# Nanobody substitutions against a Mucilaginibacter PIN domain-containing protein

The target, a PIN domain-containing protein from Mucilaginibacter: MIFDTNILIYLSKYIINPQDIITTNSSISIVTKIEALGFGFKDPEEHSLLSAICNELKIISLSDHIAEETIRLRTKYKIKLPDAIIYATSVVEGLPLLTNNIADFKQLDGKVKLINPFST

The starting nanobody, numbered sequentially along its chain: QVQLQESGGGLVQAGGSLRLSCAASGYTVEDYINGWYRQAPGKEREFVAAIFDSGSTNYADSVKGRFTISRDNAKNTVYLQMNSLKPEDTAVYYCAAIHEEDPFIMYWGQGTQVTVSS

Computed backbone of the complex, before any changes:
């Protein structure tokens, strides 16, 4: 399962319990790691927690295959680059995408199962 | 500017109930994630409950079935109904607001004391 960036932030804020969602199949795109750890946190404890969470996750690199899929999505749909990379990663890996913002992704090509961790 | 003001704390006997309120200004509660955190003496601040802009909720395991988060959008207020209170629920309770589109941005209230006597 691929986590979008907001899910990672919810983990770091304890809004989601890691025991409820993190498994051996839990992954993030390298773009998610960059966004989360590249943020200028005022509290170094929050940065350390995010780094520890990233270390528990499989980090999926931006391969040529994912890049090609990202280009296809951006040619066809109006989607921000980070979101396109995350969705393309889910397409190439054949994994569901965990997101609280279904609306951002449901308008795409329907190749990825979208899962809301809060199920409402 | 974003401001959060908690109220409704106090002393209550075990098994009792309290309702906390968080009056918000400078933002619309239905556009943010609103949450409650608590900090007991000598312990780190811990998550209690959140309500998302969708109306979805999530709770810490220690409070599931006993606490209910809600909001009144007309009053721009978030509530925490606490039932079946235990001495271990004794803490300062903080209201928090997290920007839905940029969850790196977080605002805190000043806190309200809840004390549960045995």
């Amino acid at each position: 399962m691929i986590f979008d960036t907001n899910i990672l932030i919810y983990l770091s804020k304890y809004i989601i319990n890691p025991q409820d969602i993190i498994t051996t199949n839990s992954s993030i795109s390298i773009v998610t790691k960059i966004e989360a750890l590249g943020f200028g946190f005022k509290d170094p404890e929050e940065h350390s927690l995010l780094s520890a969470i990233c270390n528990e996750l499989k980090i999926i690199s931006l391969s040529d295959h994912i890049a090609e899929e990202t280009i296809r999505l951006r040619t066809k749909y109006k989607i921000k680059l980070p979101d396109a990379i995350i969705y393309a990663t889910s397409v190439v890996e054949g994994l569901p995408l965990l997101t609280n913002n279904i609306a951002d992704f449901k308008q795409l090509d329907g190749k990825v199962k979208l899962i809301n961790p809060f199920s409402t | 500017q974003v401001q959060l003001q908690e109220s409704g704390g106090g002393l209550v006997q075990a098994g009792g109930s309290l309702r906390l309120s968080c009056a918000a200004s400078g933002y619309t509660v239905e556009d943010y994630i609103n949450g409650w955190y608590r900090q007991a003496p000598g312990k780190e601040r811990e998550f209690v409950a959140a309500i998302f802009d969708s109306g979805s909720t999530n709770y810490a395991d220690s409070v599931k079935g006993r606490f209910t988060i809600s909001r009144d959008n007309a009053k721009n207020t978030v509530y925490l109904q606490m039932n079946s209170l235990k001495p271990e629920d004794t803490a300062v309770y903080y209201c928090a607001a997290i920007h839905e589109e940029d969850p790196f941005i977080m605002y805190w209230g000043q806190g309200t004391q809840v004390t549960v006597s045995s």

Every structure and outcome described here is a model's prediction; none comes from experiment.

## 1. N58T/M106Q

The binder's N58, in CDR2, hydrogen-bonds to the backbone of target I15 and rests on F118, while M106, in CDR3, lies against target K13. Under N58T/M106Q, predicted binding is essentially unaffected. T58 only grazes I15, but Q106 hydrogen-bonds to K13, and the binder's E100 gains backbone bonds to target Y10 and N100. Gains and losses may cancel, and the starting design remains the incumbent.

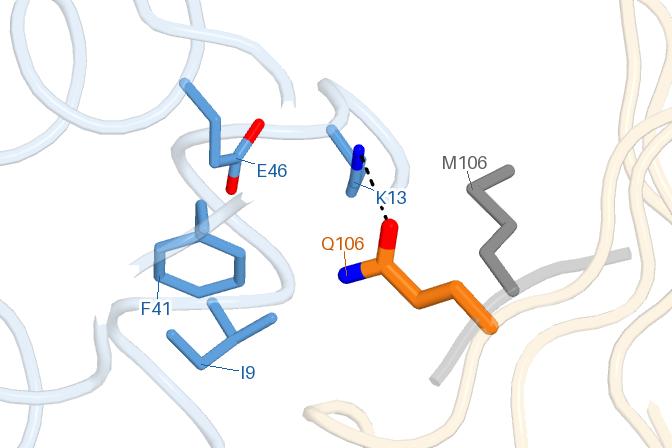
M106Q near target K13, with the old side chain gray, the new one orange and target residues blue. Only one of the repeated predictions is pictured each time, with dashes for its possible hydrogen bonds; the text counts only contacts that most of the models share.

## 2. F52Y/P103W

F52 in CDR2 contacts target Y10, I15 and F118, and P103 in CDR3 touches target I9. Note that F52Y/P103W is expected to weaken the complex greatly. No reliable binding arrangement emerges. Added bulk or the loss of proline's loop constraint could be responsible.

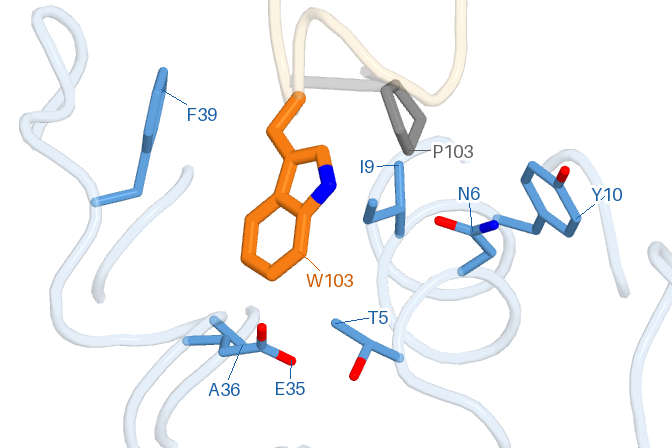
P103W among target T5, N6, I9 and Y10.

## 3. F52M/F104M

Alongside F52, this mutant changes CDR3's F104, which nestles among target I9, A36, F39 and F41. The sequence containing F52M/F104M is predicted to bind about as tightly as the incumbent, which stays. M52 keeps Y10 and F118, while M104 keeps its neighbors and reaches L50. Flexible, nonpolar methionine apparently substitutes for both rings.

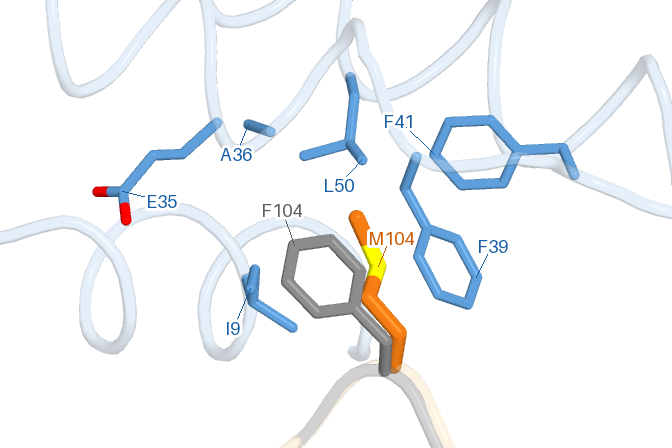
F104M with target I9, A36, F39, F41 and L50.

## 4. N58D/P103Y

N58 bonds to the target's I15 backbone, and P103 sits against target I9. With N58D/P103Y, the binder is expected to bind less tightly. Its placement becomes uncertain. Aspartate cannot donate a hydrogen bond as asparagine can, and an aromatic again replaces the proline, so either substitution may be at fault.

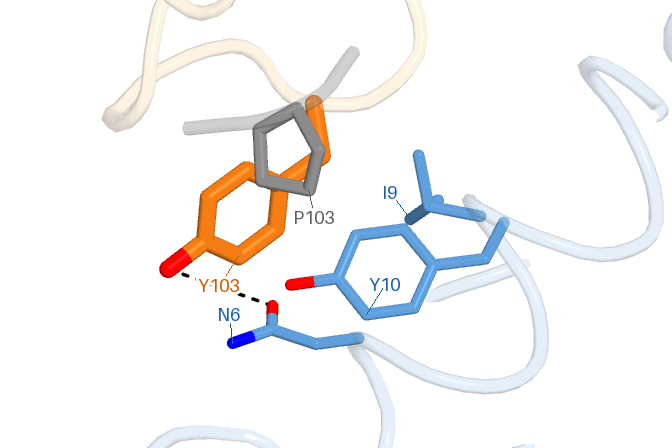
P103Y beside target N6, I9 and Y10.

## 5. I33Y/I98D

I33 in CDR1 leans on target Y10, and I98 in CDR3 on target K13. The mutant I33Y/I98D is classed as strongly reducing predicted affinity. There is no dependable complex to inspect. Aspartate might pair with lysine, but it removes nonpolar surface and is costly to bury, while tyrosine may crowd position 33.

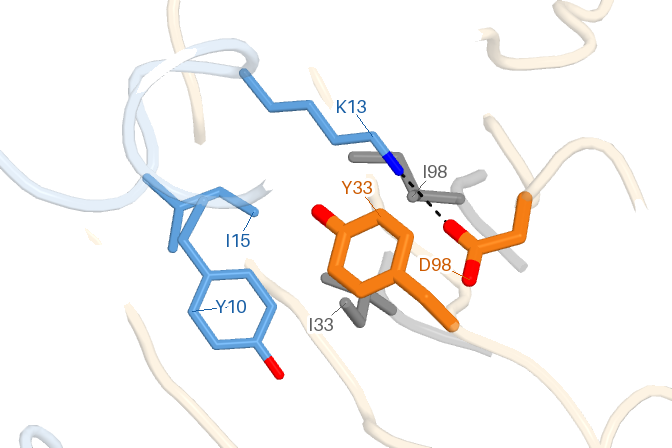
I33Y and I98D facing target Y10, K13 and I15.

## 6. F52S/I98L

F52 spans target Y10, I15 and F118, while I98 touches target K13. F52S/I98L likely makes the nanobody a tighter binder, and it becomes the incumbent. S52 retains only F118, but L98 now covers Y10, K13 and I15, and the binder's I33 extends to I15 and F118. Removing the ring may let these aliphatic side chains settle onto the target, although neither substitution is tested alone.

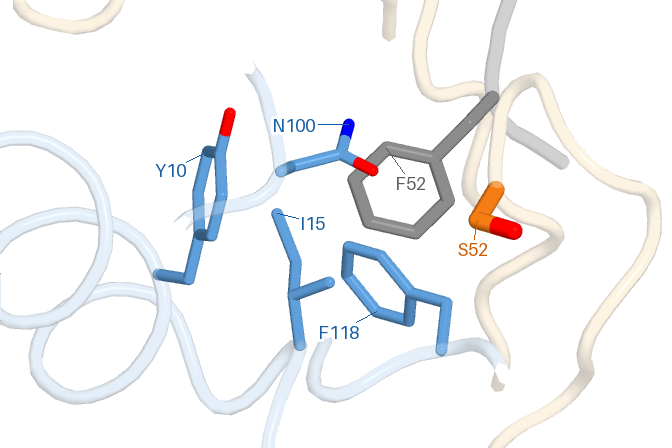
F52S with target Y10, I15, N100 and F118.

## 7. S52I/S56N

Both CDR2 serines touch target F118, and S56 also bonds to its backbone. Under S52I/S56N, computed binding hardly changes, so the incumbent stands. The replacements preserve those contacts, although the binder's I33 loses F118 and its N58 loosens its hold on target Y14 and I15. The larger side chains seem to fit without adding anything useful.

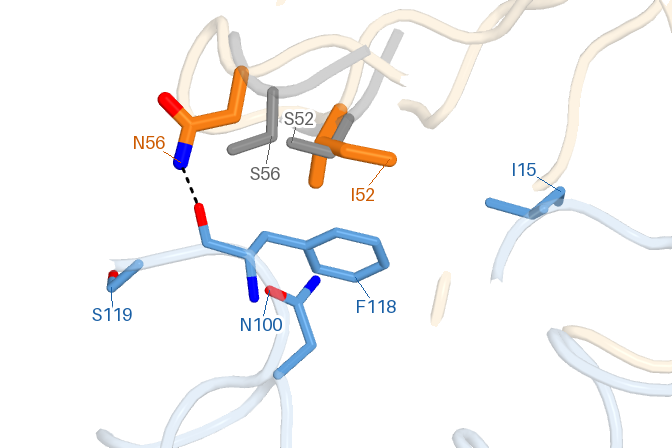
S52I and S56N near target I15, N100, F118 and S119.

## 8. E100T/I105P

In CDR3, E100 bonds to target N100, touches N101 and uses its backbone to bond to N6; I105 merely brushes target F39. E100T/I105P is expected to leave the complex about as stable, and is not kept. T100 makes backbone bonds to N6 and N101, and P105 has no lasting contact. Backbone bonding may explain why glutamate is replaceable here.

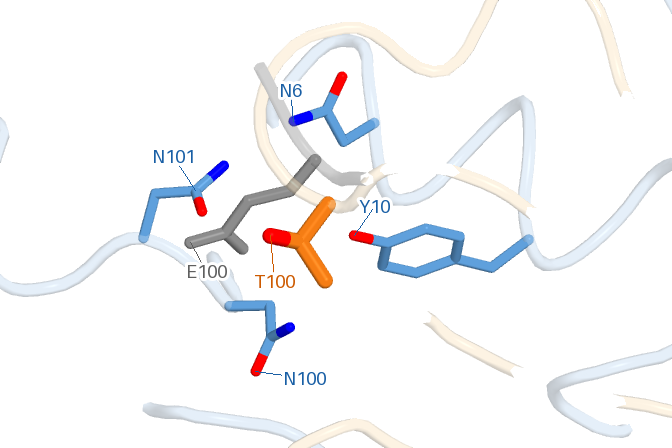
E100T with target N6, Y10, N100 and N101.

## 9. I33L/E101R

I33 contacts target Y10, I15 and F118, while CDR3's E101 sits near the like-charged target D104. The sequence containing I33L/E101R is predicted to bind more tightly and becomes the incumbent. L33 keeps the same partners, R101 forms a salt bridge with D104, and the binder's T57 gains a backbone bond to target S119. Turning repulsion into attraction is a plausible reason, though leucine's shape may also contribute.

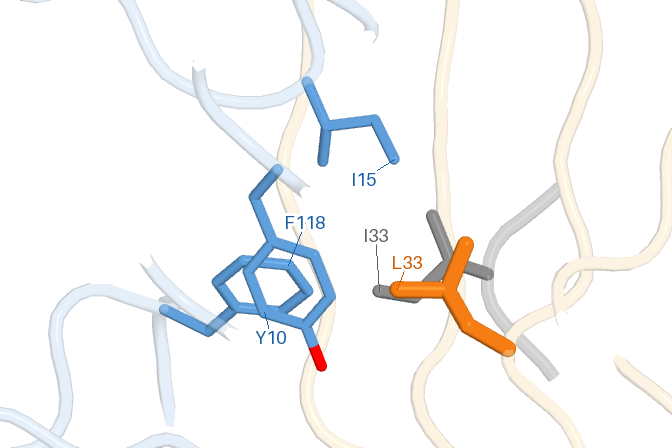
I33L against target Y10, I15 and F118.

## 10. E30S/T57Y

E30 in CDR1 makes no consistent target contact, and T57 in CDR2 pairs backbone to backbone with target S119. With E30S/T57Y, the binder is expected to bind more tightly, and both substitutions are carried forward. S30 remains uninvolved. Y57 keeps the pairing, lies along S119 and T120, and bonds to the T120 backbone. This fuller grip on the target's C-terminal end probably helps, though an indirect effect of E30S is possible.

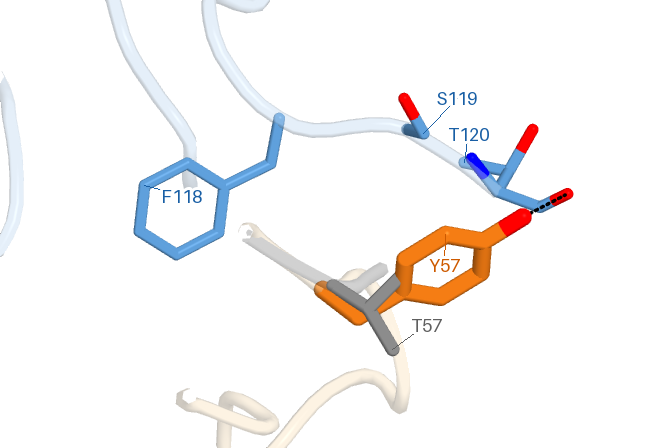
T57Y alongside target F118, S119 and T120.

## 11. A50L/Y57I

A50 in CDR2 just reaches target I15, while Y57 holds target S119 and T120. A50L/Y57I likely makes the nanobody a far looser binder than the incumbent. No convincing docked position is found. Leucine may need more room than position 50 offers, and isoleucine lacks tyrosine's ring and hydroxyl.

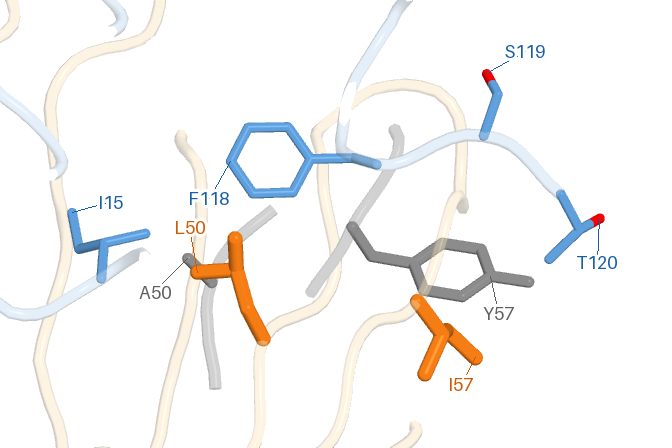
A50L and Y57I with target I15, F118, S119 and T120.

## 12. S56N/I105R

In the current incumbent, S56 bonds to target N100 and touches F118, while I105 has no steady partner. Under S56N/I105R, predicted binding is worse. N56 lies against F118, S119 and T120, and R105 finds no partner. Positions 52 and 56 both lose their bonds to N100. This may explain why S56N, tolerated in mutant 7 before these bonds appeared, now accompanies a decline, though arginine could also matter.

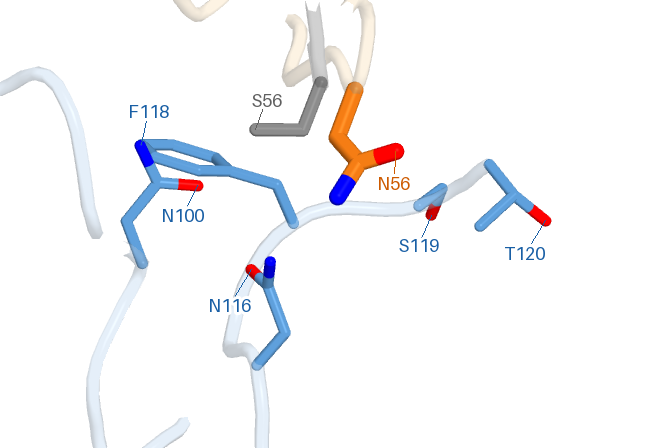
S56N near target N100, F118, S119 and T120.

## 13. S52I/N58G

S52 now bonds to target N100, N58 bonds to the target's I15 backbone, and both touch F118. S52I/N58G is expected to weaken the complex severely. The binder shifts: I52 presses on Y10, N100 and F118, G58 scarcely reaches F118, and Y57 loses its backbone pairing with target S119. Neither new side chain can hydrogen-bond, which probably unsettles CDR2.

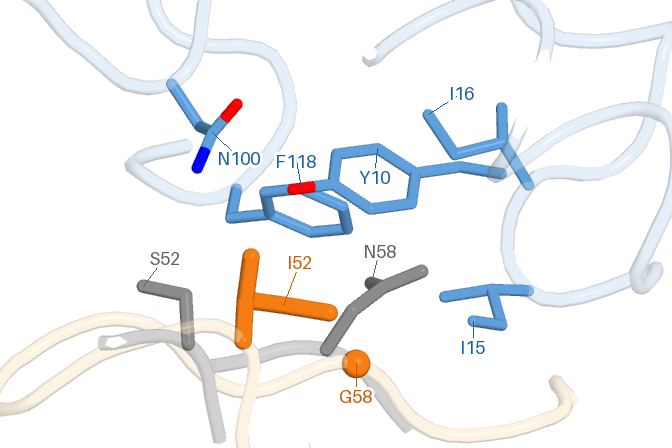
S52I and N58G with target Y10, I15, N100 and F118.

## 14. S52F/Y57T

This mutant restores the original residues where S52 bonds to target N100 and Y57 grips target S119 and T120. The sequence containing S52F/Y57T is predicted to bind much more loosely. F52 regains Y10 and I15, but T57 makes no steady contact, and the binder's L33 loses F118. The ring's extra packing apparently cannot replace the lost hydrogen bonds and C-terminal grip.

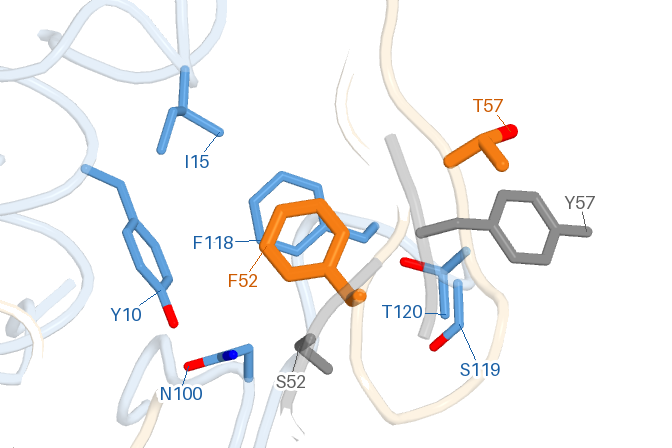
S52F and Y57T near target Y10, I15, F118, S119 and T120.

## 15. S52L/N58T

S52 and N58 bond to target N100 and the I15 backbone, respectively. With S52L/N58T, the binder is expected to bind far less tightly. Both replacements touch F118 but lose those bonds, and the binder's S56 lets go of N100 and F118. Since N58T is tolerated in mutant 1, the cause may be leucine, or a greater reliance on hydrogen bonds in the remodelled CDR2.

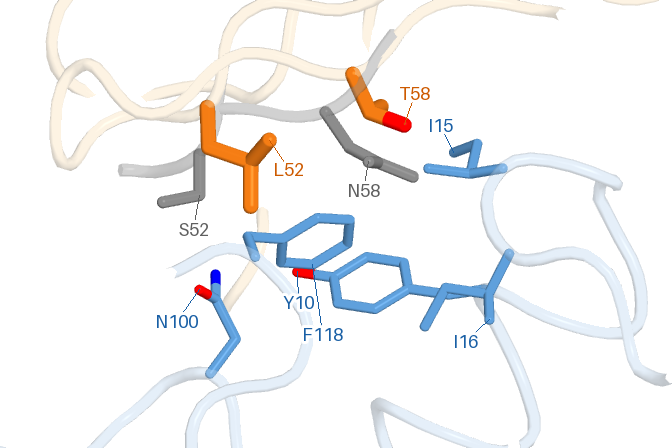
S52L and N58T beside target I15, N100 and F118.

## 16. S56T/F104Y

S56 engages target N100 and F118, and F104 now rests on target T5 and I9. The mutant S56T/F104Y is classed as neutral for predicted affinity, leaving the incumbent in place. T56 keeps the N100 bond and adds contact with S119, while Y104 keeps the same neighbors. Retaining the hydroxyl at 56 and the ring at 104 probably accounts for the tolerance.

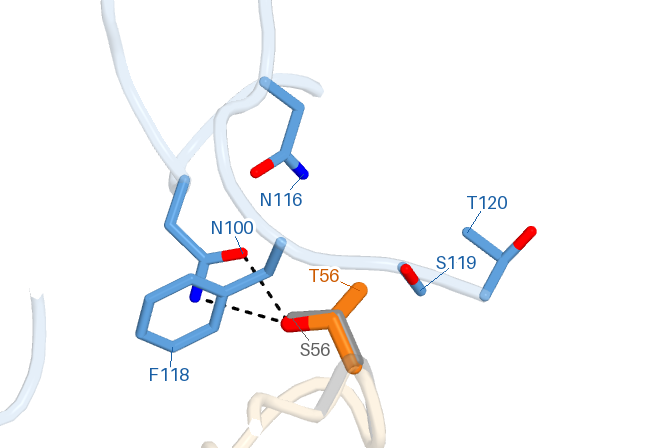
S56T with target N100, F118 and S119.

## 17. L33Y/R101Y

L33 sits among target Y10, I15 and F118. In this incumbent, R101 lies near the like-charged target K80, without its earlier salt bridge. L33Y/R101Y likely makes the nanobody a much looser binder. The mutant has no well-defined placement. As in mutant 5, tyrosine may be too large for position 33, although it is never tested alone.

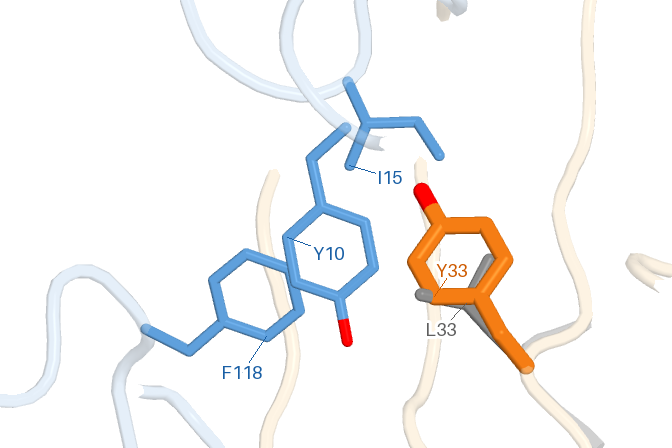
L33Y, overlaid on the earlier design's pose, with target Y10, I15 and F118.

## 18. S56I/N58W

S56 and N58 both touch target F118, bonding respectively to N100 and the I15 backbone. Under S56I/N58W, predicted binding is far worse. No trustworthy complex is obtained. Isoleucine cannot keep serine's hydrogen bond, and tryptophan is probably too bulky to take asparagine's place.

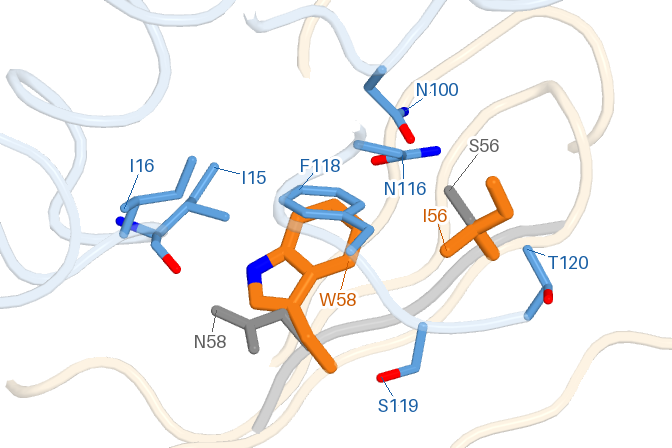
S56I and N58W, overlaid on the earlier design's pose, near target I15, N100 and F118.

## The final design and what the target favors

The best design is mutant 10, which carries E30S/I33L/F52S/T57Y/I98L/E101R. Its modelled interface is well defined, and it is predicted to bind far better than the starting nanobody.

Its sequence: QVQLQESGGGLVQAGGSLRLSCAASGYTVSDYLNGWYRQAPGKEREFVAAISDSGSYNYADSVKGRFTISRDNAKNTVYLQMNSLKPEDTAVYYCAALHERDPFIMYWGQGTQVTVSS

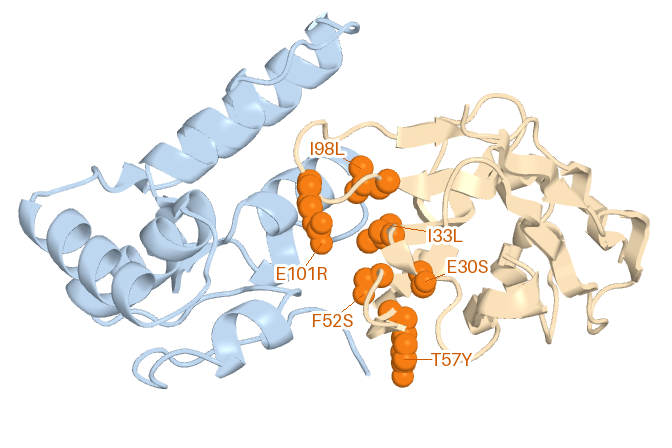
The final complex, with the target pale blue, the binder pale orange and side chains that differ from the start as orange spheres.

The predictions favor aliphatic side chains over the target's I9, Y10, K13, I15 and F118, supplied by the binder's L33 and L98. Binder F104 adds packing on target T5 and I9, and methionine or tyrosine is tolerated there. Binder M106 rests on K13, and E100 bonds to target N6 and Y10. Two framework residues, never varied, also contribute: Y37 bonds to the K13 backbone, and F47 covers target Y14 and I15.

In CDR2, the predictions favor compact hydrogen-bonding residues around target F118: serine at 52 and serine or threonine at 56 to reach target N100, and asparagine at 58 for the I15 backbone. Position 57 suits tyrosine, which extends along target S119 and T120. Arginine at 101 accompanies a predicted gain, but its salt bridge does not persist, so its role is less certain.

The predictions disfavor tyrosine at 33, aromatics at 103, aspartate at 98 and leucine at 50, as well as giving up the CDR2 hydrogen bonds once they are established. Because every mutant pairs two substitutions, these preferences for single positions remain inferences.